# Mutations at the interface of a nanobody with a DUF7662 domain

The target was a DUF7662 domain-containing protein from Anaerotignum.

Target sequence: MKKYLPLYEFLCASQKESIRFTFLEIENILESRLPQSAYIYREWWANGGHVQADAWLNAGYQVETVDLVTHCVVFSKCSKS

Starting nanobody, numbered sequentially rather than by an antibody scheme: QVQLQESGGGLVQPGGSLRLSCAASGSDVYIPKMGWYRQAPGKQREQVATITRRGRTDYADSVKGRFTISRDNAKNTVYLQMNSLKPEDTAVYYCNAQSIPYGGGSGDSWGQGTQVTVSS

The two are predicted to dock like this:
Amino acid sequence: MKKYLPLYEFLCASQKESIRFTFLEIENILESRLPQSAYIYREWWANGGHVQADAWLNAGYQVETVDLVTHCVVFSKCSKS
Amino acid sequence: QVQLQESGGGLVQPGGSLRLSCAASGSDVYIPKMGWYRQAPGKQREQVATITRRGRTDYADSVKGRFTISRDNAKNTVYLQMNSLKPEDTAVYYCNAQSIPYGGGSGDSWGQGTQVTVSS
């Protein structure tokens, strides 16, 4: 989570129900590049099983959609806790 | 999106110092990068220094060792400490901020500029 802490902080401050990012916008928030697997595999964006998922899950968000062609992701607030 | 307000410019003698400030105002934005650019008469605008939210800096070769960029993330304010000023530093200095609204998207904002003049 330390690499992804800036994304966690962004999402905590957002308070929006839904947020759409390009991968480049996420990299600007992180101040580092996403790994190549984030660009290739939908599994990298899964809502569990990986350390990066802690960043959005602990902020109260889930990945709703990811588009590996356009390099966009949508985060939505979790309906439960 | 973001409004930028520069201050601190002026006239100084060679070898003198100035400190520029630029405050960013606006709601619901994250500002990952801020910086200073300058434009002398008849020249293209050039990067002087940039700083990221985490403190990573980049300086033009012509100002390394003389200028120091810093920022206060709580105030969304960037500073440029300019020491050992030379006549060739004379220019209008512009503040720049890259912003990401918390609802998504991105943008780039510029200040109106502040004049720095170095002459005897």

All structures and binding outcomes were predicted by computation, and none was measured.

## CDR2 and the target loop at Glu31

The Arg53Lys, Arg54Phe and Asp58Asn mutations in the binder's CDR2 together boosted predicted affinity. The starting nanobody had no reliably modelled binding mode, whereas here the backbones of Lys53 and Phe54 hydrogen-bonded to target Glu31. Phe54 also lay against target Pro6 and Glu31, the proline offering a nonpolar face well suited to an aromatic ring. Asn58 made no consistent contact. No single mutation could be credited, and all three were carried forward in the parent sequence, the best design so far.

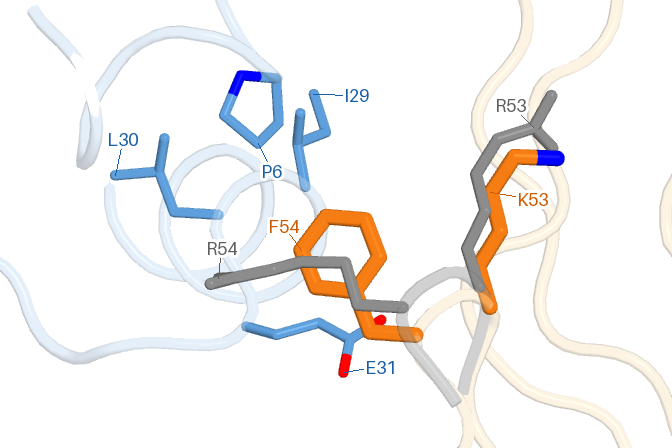
Arg54Phe and Arg53Lys are shown near target Pro6, Ile29, Leu30 and Glu31, with old side chains gray, new ones orange and target residues blue. These views use one predicted model apiece and draw its polar contacts as dashes; only those that persist from model to model count as bonds in the text.

## CDR1 and CDR3 around target Phe10

Versus the parent sequence, the Tyr30Thr and Tyr102Phe design was predicted to be a much weaker binder. It could not be placed reliably on the target. In the parent, Tyr30 of CDR1 had bridged the target's helical residues Phe10 and Ile29, while Tyr102 of CDR3 had covered target Phe10, Ala13 and Ser14. Phenylalanine preserves the ring and threonine does not, which made position 30 the likelier source of the loss.

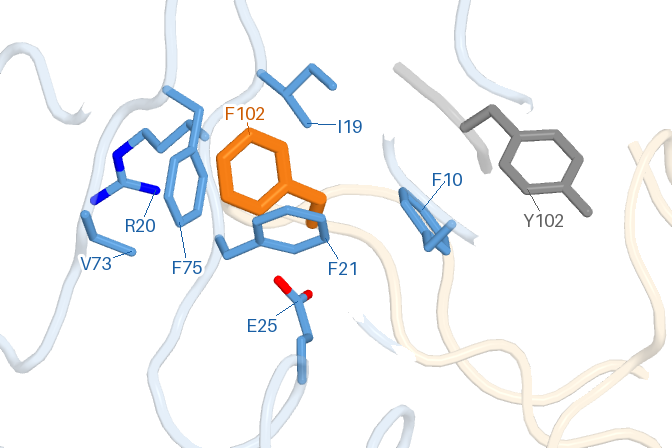
Tyr102Phe is overlaid on the parent's pose, with target residues including Phe10, Ile19, Arg20 and Phe21.

With Pro101Gly and Tyr102Arg in CDR3, predicted binding went up sharply, and this design became the parent sequence. Gly101, like the proline, only grazed target Phe10. Arg102 kept the packing against Phe10 and the backbone hydrogen bond to target Ser14, although it no longer packed against Ala13 or Ser14. Nearby, binder Gly103 gained a backbone-to-backbone hydrogen bond with Arg20 in a target strand. Removing the rigid proline may have let the loop reach that strand, but the two mutations were not separated.

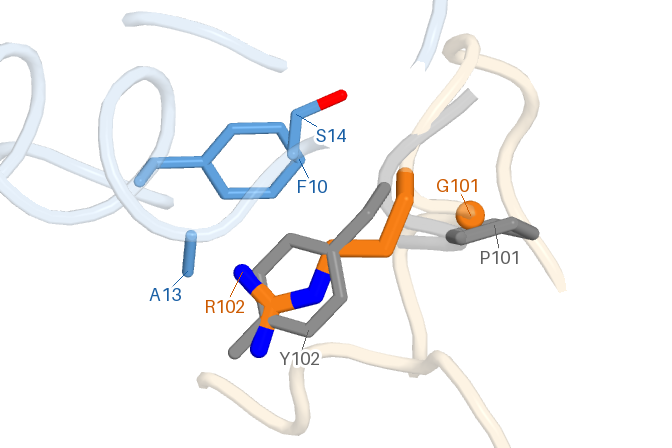
Tyr102Arg and Pro101Gly are shown beside target Phe10, Ala13 and Ser14.

Tyr30His and Gly105Thr were evaluated next, and this design was predicted to bind far more weakly than the parent sequence. No dependable complex emerged. Tyr30 had rested against target Phe10 and Ile29 and hydrogen-bonded to the Ile29 backbone, a reach that the shorter, more polar histidine probably lacked. Gly105 had brushed target Arg20 and Glu25, so a branched side chain there might also have disturbed CDR3.

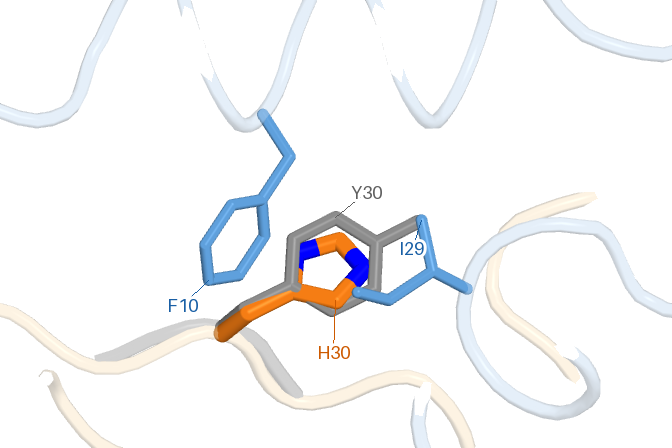
Tyr30His is overlaid on the parent's pose beside target Phe10 and Ile29.

## Contacts along the target's helices and loops

The combination of Pro32Met, Arg56Lys and Arg102Pro was unfavorable for predicted binding. In CDR1, Met32 lay against target Asn28 as the proline had. In CDR2, Arg56 had hydrogen-bonded to the backbone of target Glu31, which Lys56 scarcely reached. Pro102 kept the backbone bond to target Ser14 but packed against Lys16 instead of Phe10. Either the lost hydrogen bond or the lost aromatic contact could have accounted for the decline.

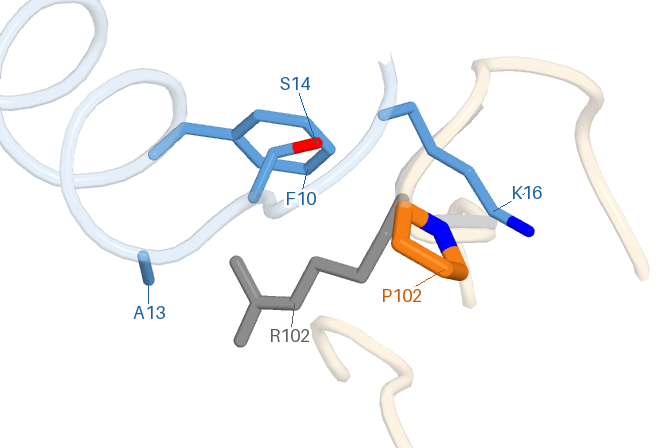
Arg102Pro is shown with target Phe10, Ala13, Ser14 and Lys16.

The Phe54Tyr, Arg56Asn and Arg102Thr mutations severely compromised predicted affinity. The design had no well-defined position on the target. Tyrosine added a hydroxyl to the ring that had met target Pro6, while asparagine and threonine shortened the side chains that had reached target Glu31 and Phe10. Both CDR2 and CDR3 may therefore have been loosened at once.

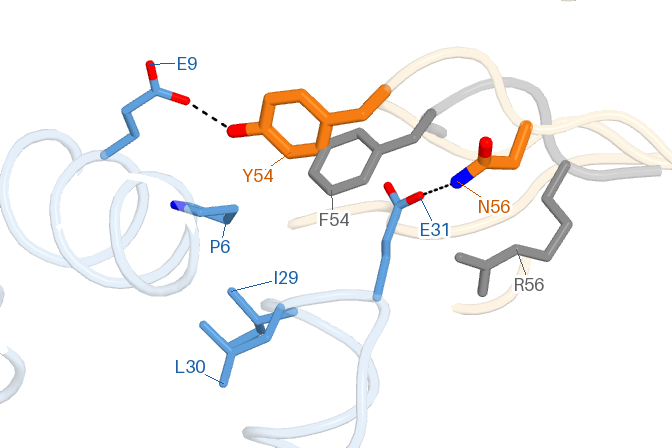
Phe54Tyr and Arg56Asn are shown with target Pro6, Glu9, Ile29, Leu30 and Glu31.

Compared with the parent sequence, the Asp28Phe, Phe54Gln and Gly105Glu design was expected to be by far the weaker binder. Its binding mode was unresolved, leaving several possible causes. Phe28 removed a negative charge near target Lys16, Gln54 gave up the ring against target Pro6, and Glu105 put an acid where glycine had lightly touched both Arg20 and the acidic Glu25 of the target.

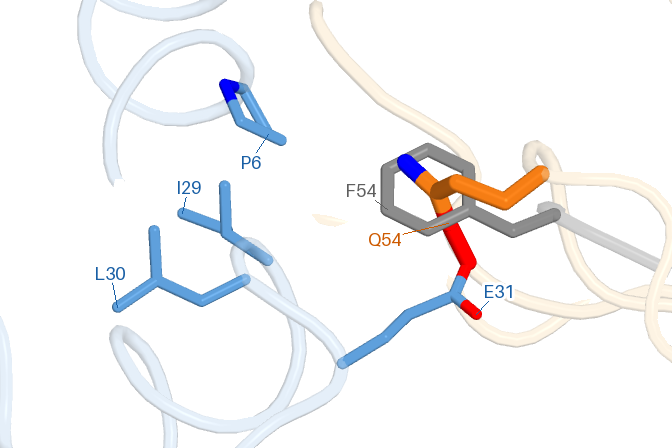
Phe54Gln is shown near target Pro6, Ile29, Leu30 and Glu31.

## CDR3 between the target's strand and helix

With Gly104Asp alone, predicted binding went down steeply. Gly104 had skimmed target Ile19, Arg20, Phe21 and Glu25, and the mutant could no longer be positioned with confidence. Light contact evidently did not imply room for substitution. Aspartate may have crowded the strand, repelled Glu25 or disfavored a backbone conformation that glycine adopts easily.

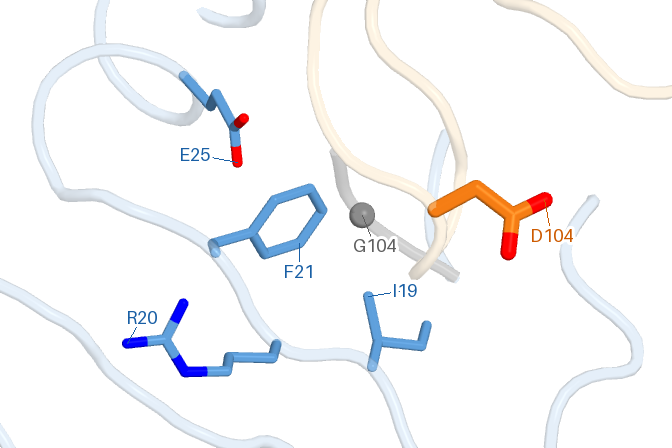
Gly104Asp is overlaid on the parent's pose beside target Ile19, Arg20, Phe21 and Glu25.

When Arg102Phe was evaluated, the design was predicted to bind more strongly than the parent sequence, which it replaced. Arginine had packed only against target Phe10, whereas phenylalanine also covered Ala13, Ser14 and Lys16 and retained the backbone hydrogen bond to Ser14. A broad, nonpolar ring probably fitted this end of the helix better, and it also removed a positive charge from the vicinity of Lys16.

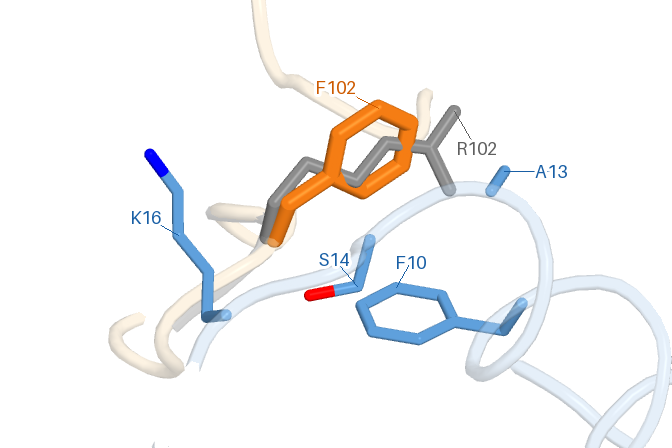
Arg102Phe is shown with target Phe10, Ala13, Ser14 and Lys16.

Phe102Thr was strongly unfavorable for predicted binding. Threonine kept the backbone hydrogen bond and packing with target Ser14 but lost the packing with Phe10, Ala13 and Lys16. A salt bridge between binder Asp28 and target Lys16 also disappeared. The backbone bond thus seemed insufficient without a side chain large enough to cover the surrounding surface.

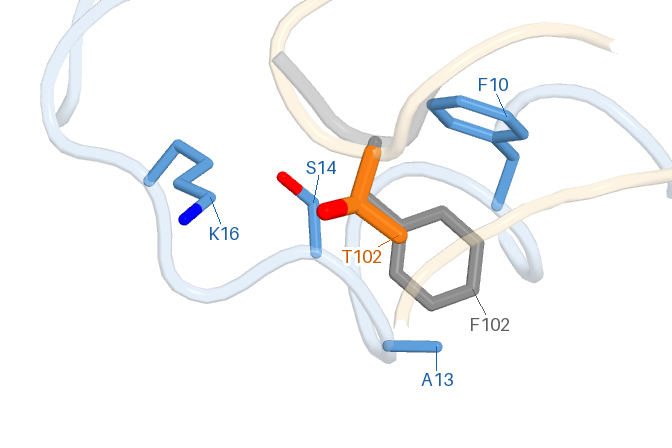
Phe102Thr is shown with target Phe10, Ala13, Ser14 and Lys16.

## The CDR2 and CDR3 sides of the interface

The Arg56Gln mutation compromised predicted affinity. Arginine's hydrogen bond to the backbone of target Glu31 gave way to a marginal contact, as it had with lysine. This suggested that the bond depended on arginine's length and guanidinium donors, which neither a shorter polar group nor positive charge alone replaced.

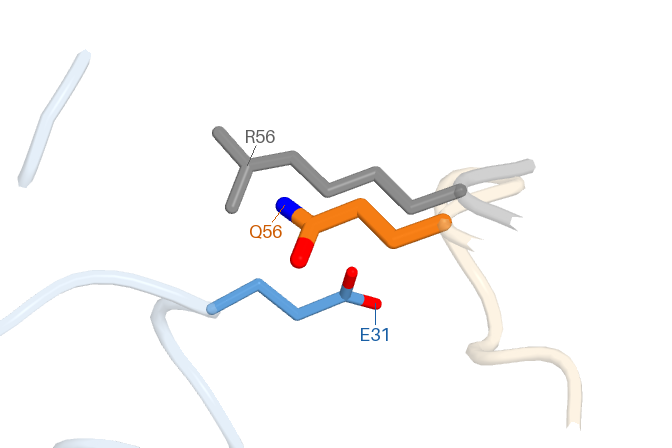
Arg56Gln is shown beside target Glu31.

Relative to the parent sequence, the Ile100Thr and Gly104Leu design was modelled as a much weaker binder. It lacked a convincing bound arrangement. Ile100 had packed against target Phe10, Glu25 and Ile29, a largely hydrophobic surface that the smaller, polar threonine would cover less well. Leucine meanwhile added bulk where Gly104 had approached target Ile19 and Arg20. Either mutation could have been responsible.

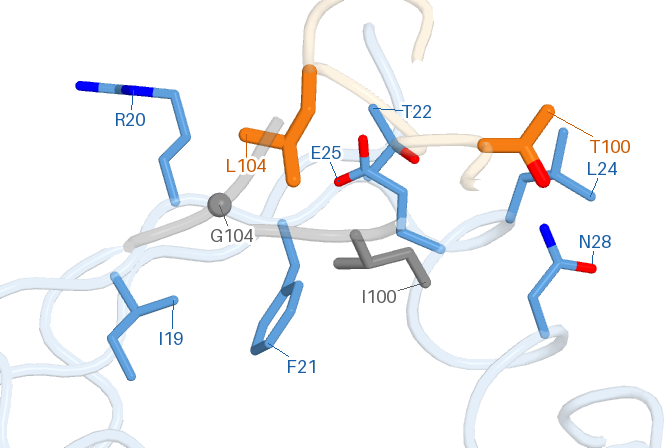
Ile100Thr and Gly104Leu are overlaid on the parent's pose, with target residues including Ile19, Arg20, Glu25 and Asn28.

With Phe54Gln and Phe102Lys, predicted binding went down. Gln54 kept its contacts with target Glu31 and added a hydrogen bond to the Leu30 backbone, but lost Pro6. Lys102 held on to target Ser14 through its backbone and packed only against Lys16. Elsewhere, binder Arg56 gained a salt bridge with Glu31, while binder Tyr30 lost its hydrogen bond to target Ile29. The new polar contacts apparently did not repay these losses.

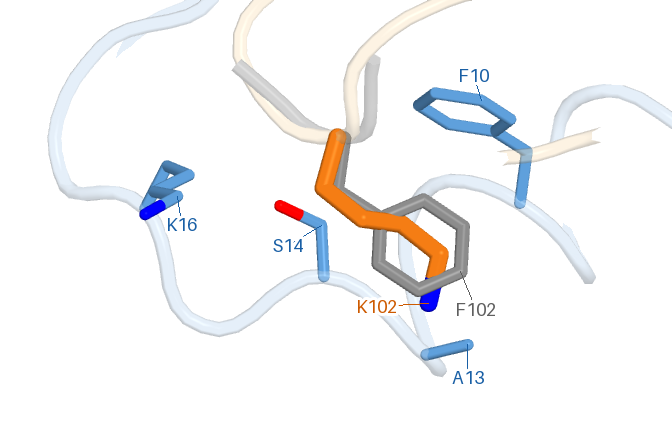
Phe102Lys is shown with target Phe10, Ala13, Ser14 and Lys16.

Phe102Leu, Gly104Asn and Ser106Asp were evaluated together, and the design was expected to bind far more weakly than the parent sequence. Its placement was uncertain. Ser106 had hydrogen-bonded to target Glu25 through both backbone and side chain, so aspartate would have replaced a donor with a repelling charge. Loss of the ring at position 102 and of glycine at 104 may also have contributed.

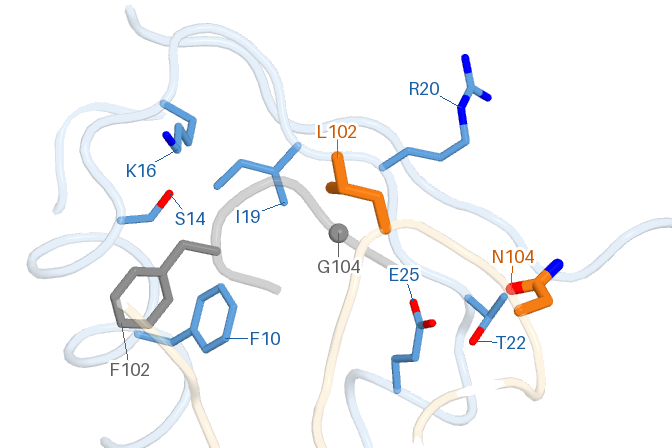
Phe102Leu and Gly104Asn are overlaid on the parent's pose, with target residues including Phe10, Ser14, Arg20 and Glu25.

The pairing of Phe54Asp and Phe102Tyr was highly unfavorable for predicted binding. Asp54 retained its backbone bond and packing with target Glu31, but lost Pro6 and brought a negative charge close to the glutamate. Tyr102 preserved phenylalanine's contacts except that with target Lys16. The contacts therefore pointed mainly to position 54, although neither mutation was isolated.

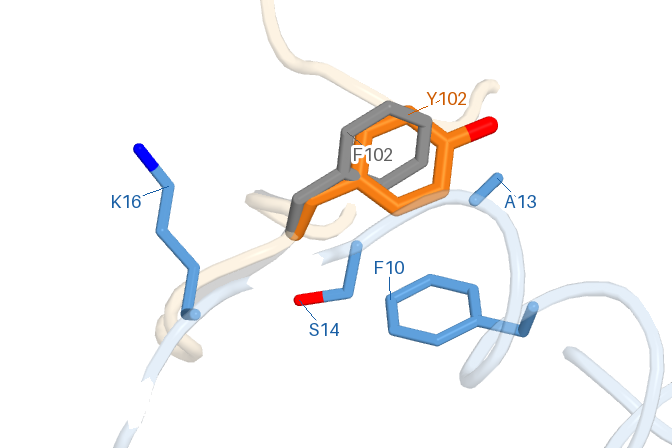
Phe102Tyr is shown with target Phe10, Ala13, Ser14 and Lys16.

The Arg56Lys and Gly103Tyr mutations greatly reduced predicted affinity. No trustworthy complex was obtained. Lysine probably forfeited the bond to the target Glu31 backbone again, and tyrosine may have been too bulky where Gly103 had passed lightly over target Lys16, Ser18, Ile19 and Arg20.

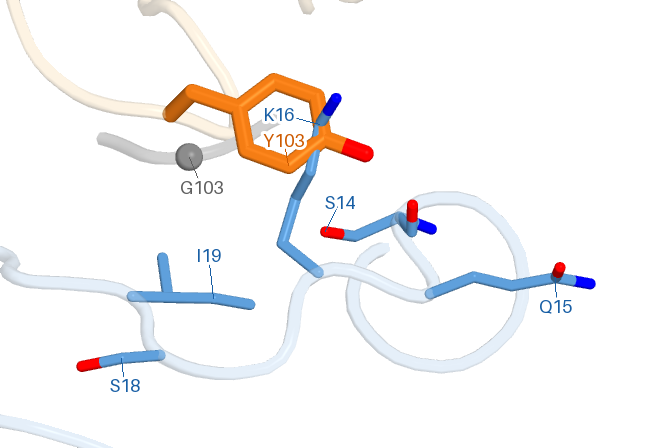
Gly103Tyr is overlaid on the parent's pose, with target residues including Lys16, Ser18 and Ile19.

## The interface as a whole

The best design was the one produced by Arg102Phe, and it differed from the starting nanobody by Arg53Lys, Arg54Phe, Asp58Asn, Pro101Gly and Tyr102Phe. It was predicted to bind far better than the start, and its interface was modelled with moderate confidence.

Final sequence: QVQLQESGGGLVQPGGSLRLSCAASGSDVYIPKMGWYRQAPGKQREQVATITKFGRTNYADSVKGRFTISRDNAKNTVYLQMNSLKPEDTAVYYCNAQSIGFGGGSGDSWGQGTQVTVSS

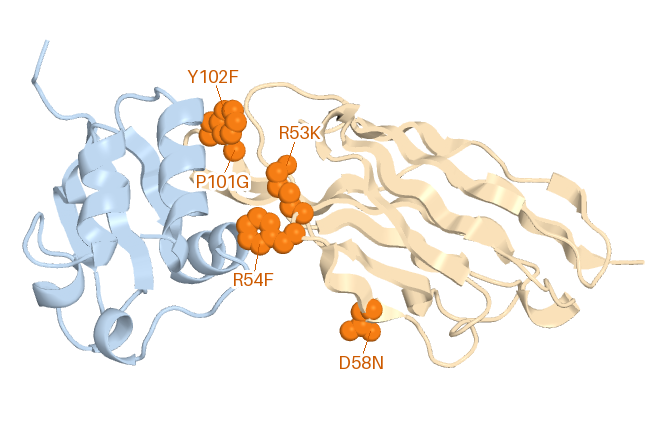
The whole final complex is shown with the target pale blue, the binder pale orange and the side chains that differ from the start as orange spheres.

The predictions favored a binder that surrounded target Phe10 with large hydrophobic side chains: Tyr30 and Ile100 extending to target Ile29, and Phe102 covering target Ala13, Ser14 and Lys16. In CDR2 they favored Phe54 against target Pro6, with target Glu31 held by hydrogen bonds from Thr52, Arg56 and the backbones of Lys53 and Phe54. Binder Asp28 paired with target Lys16, Pro32 met target Asn28, and Ser106 bonded to target Glu25. Glycine was retained at binder position 101 and at 103 to 105, beside the target strand.

Single mutations gave the clearest evidence, supporting Arg56, Phe102 and Gly104, while the other preferences rested on combined mutations or modelled contacts. On that basis, the predictions argued against shrinking the hydrophobic side chains, replacing Arg56, adding bulk to the glycine stretch of CDR3, and placing acidic residues beside target Glu25 or Glu31.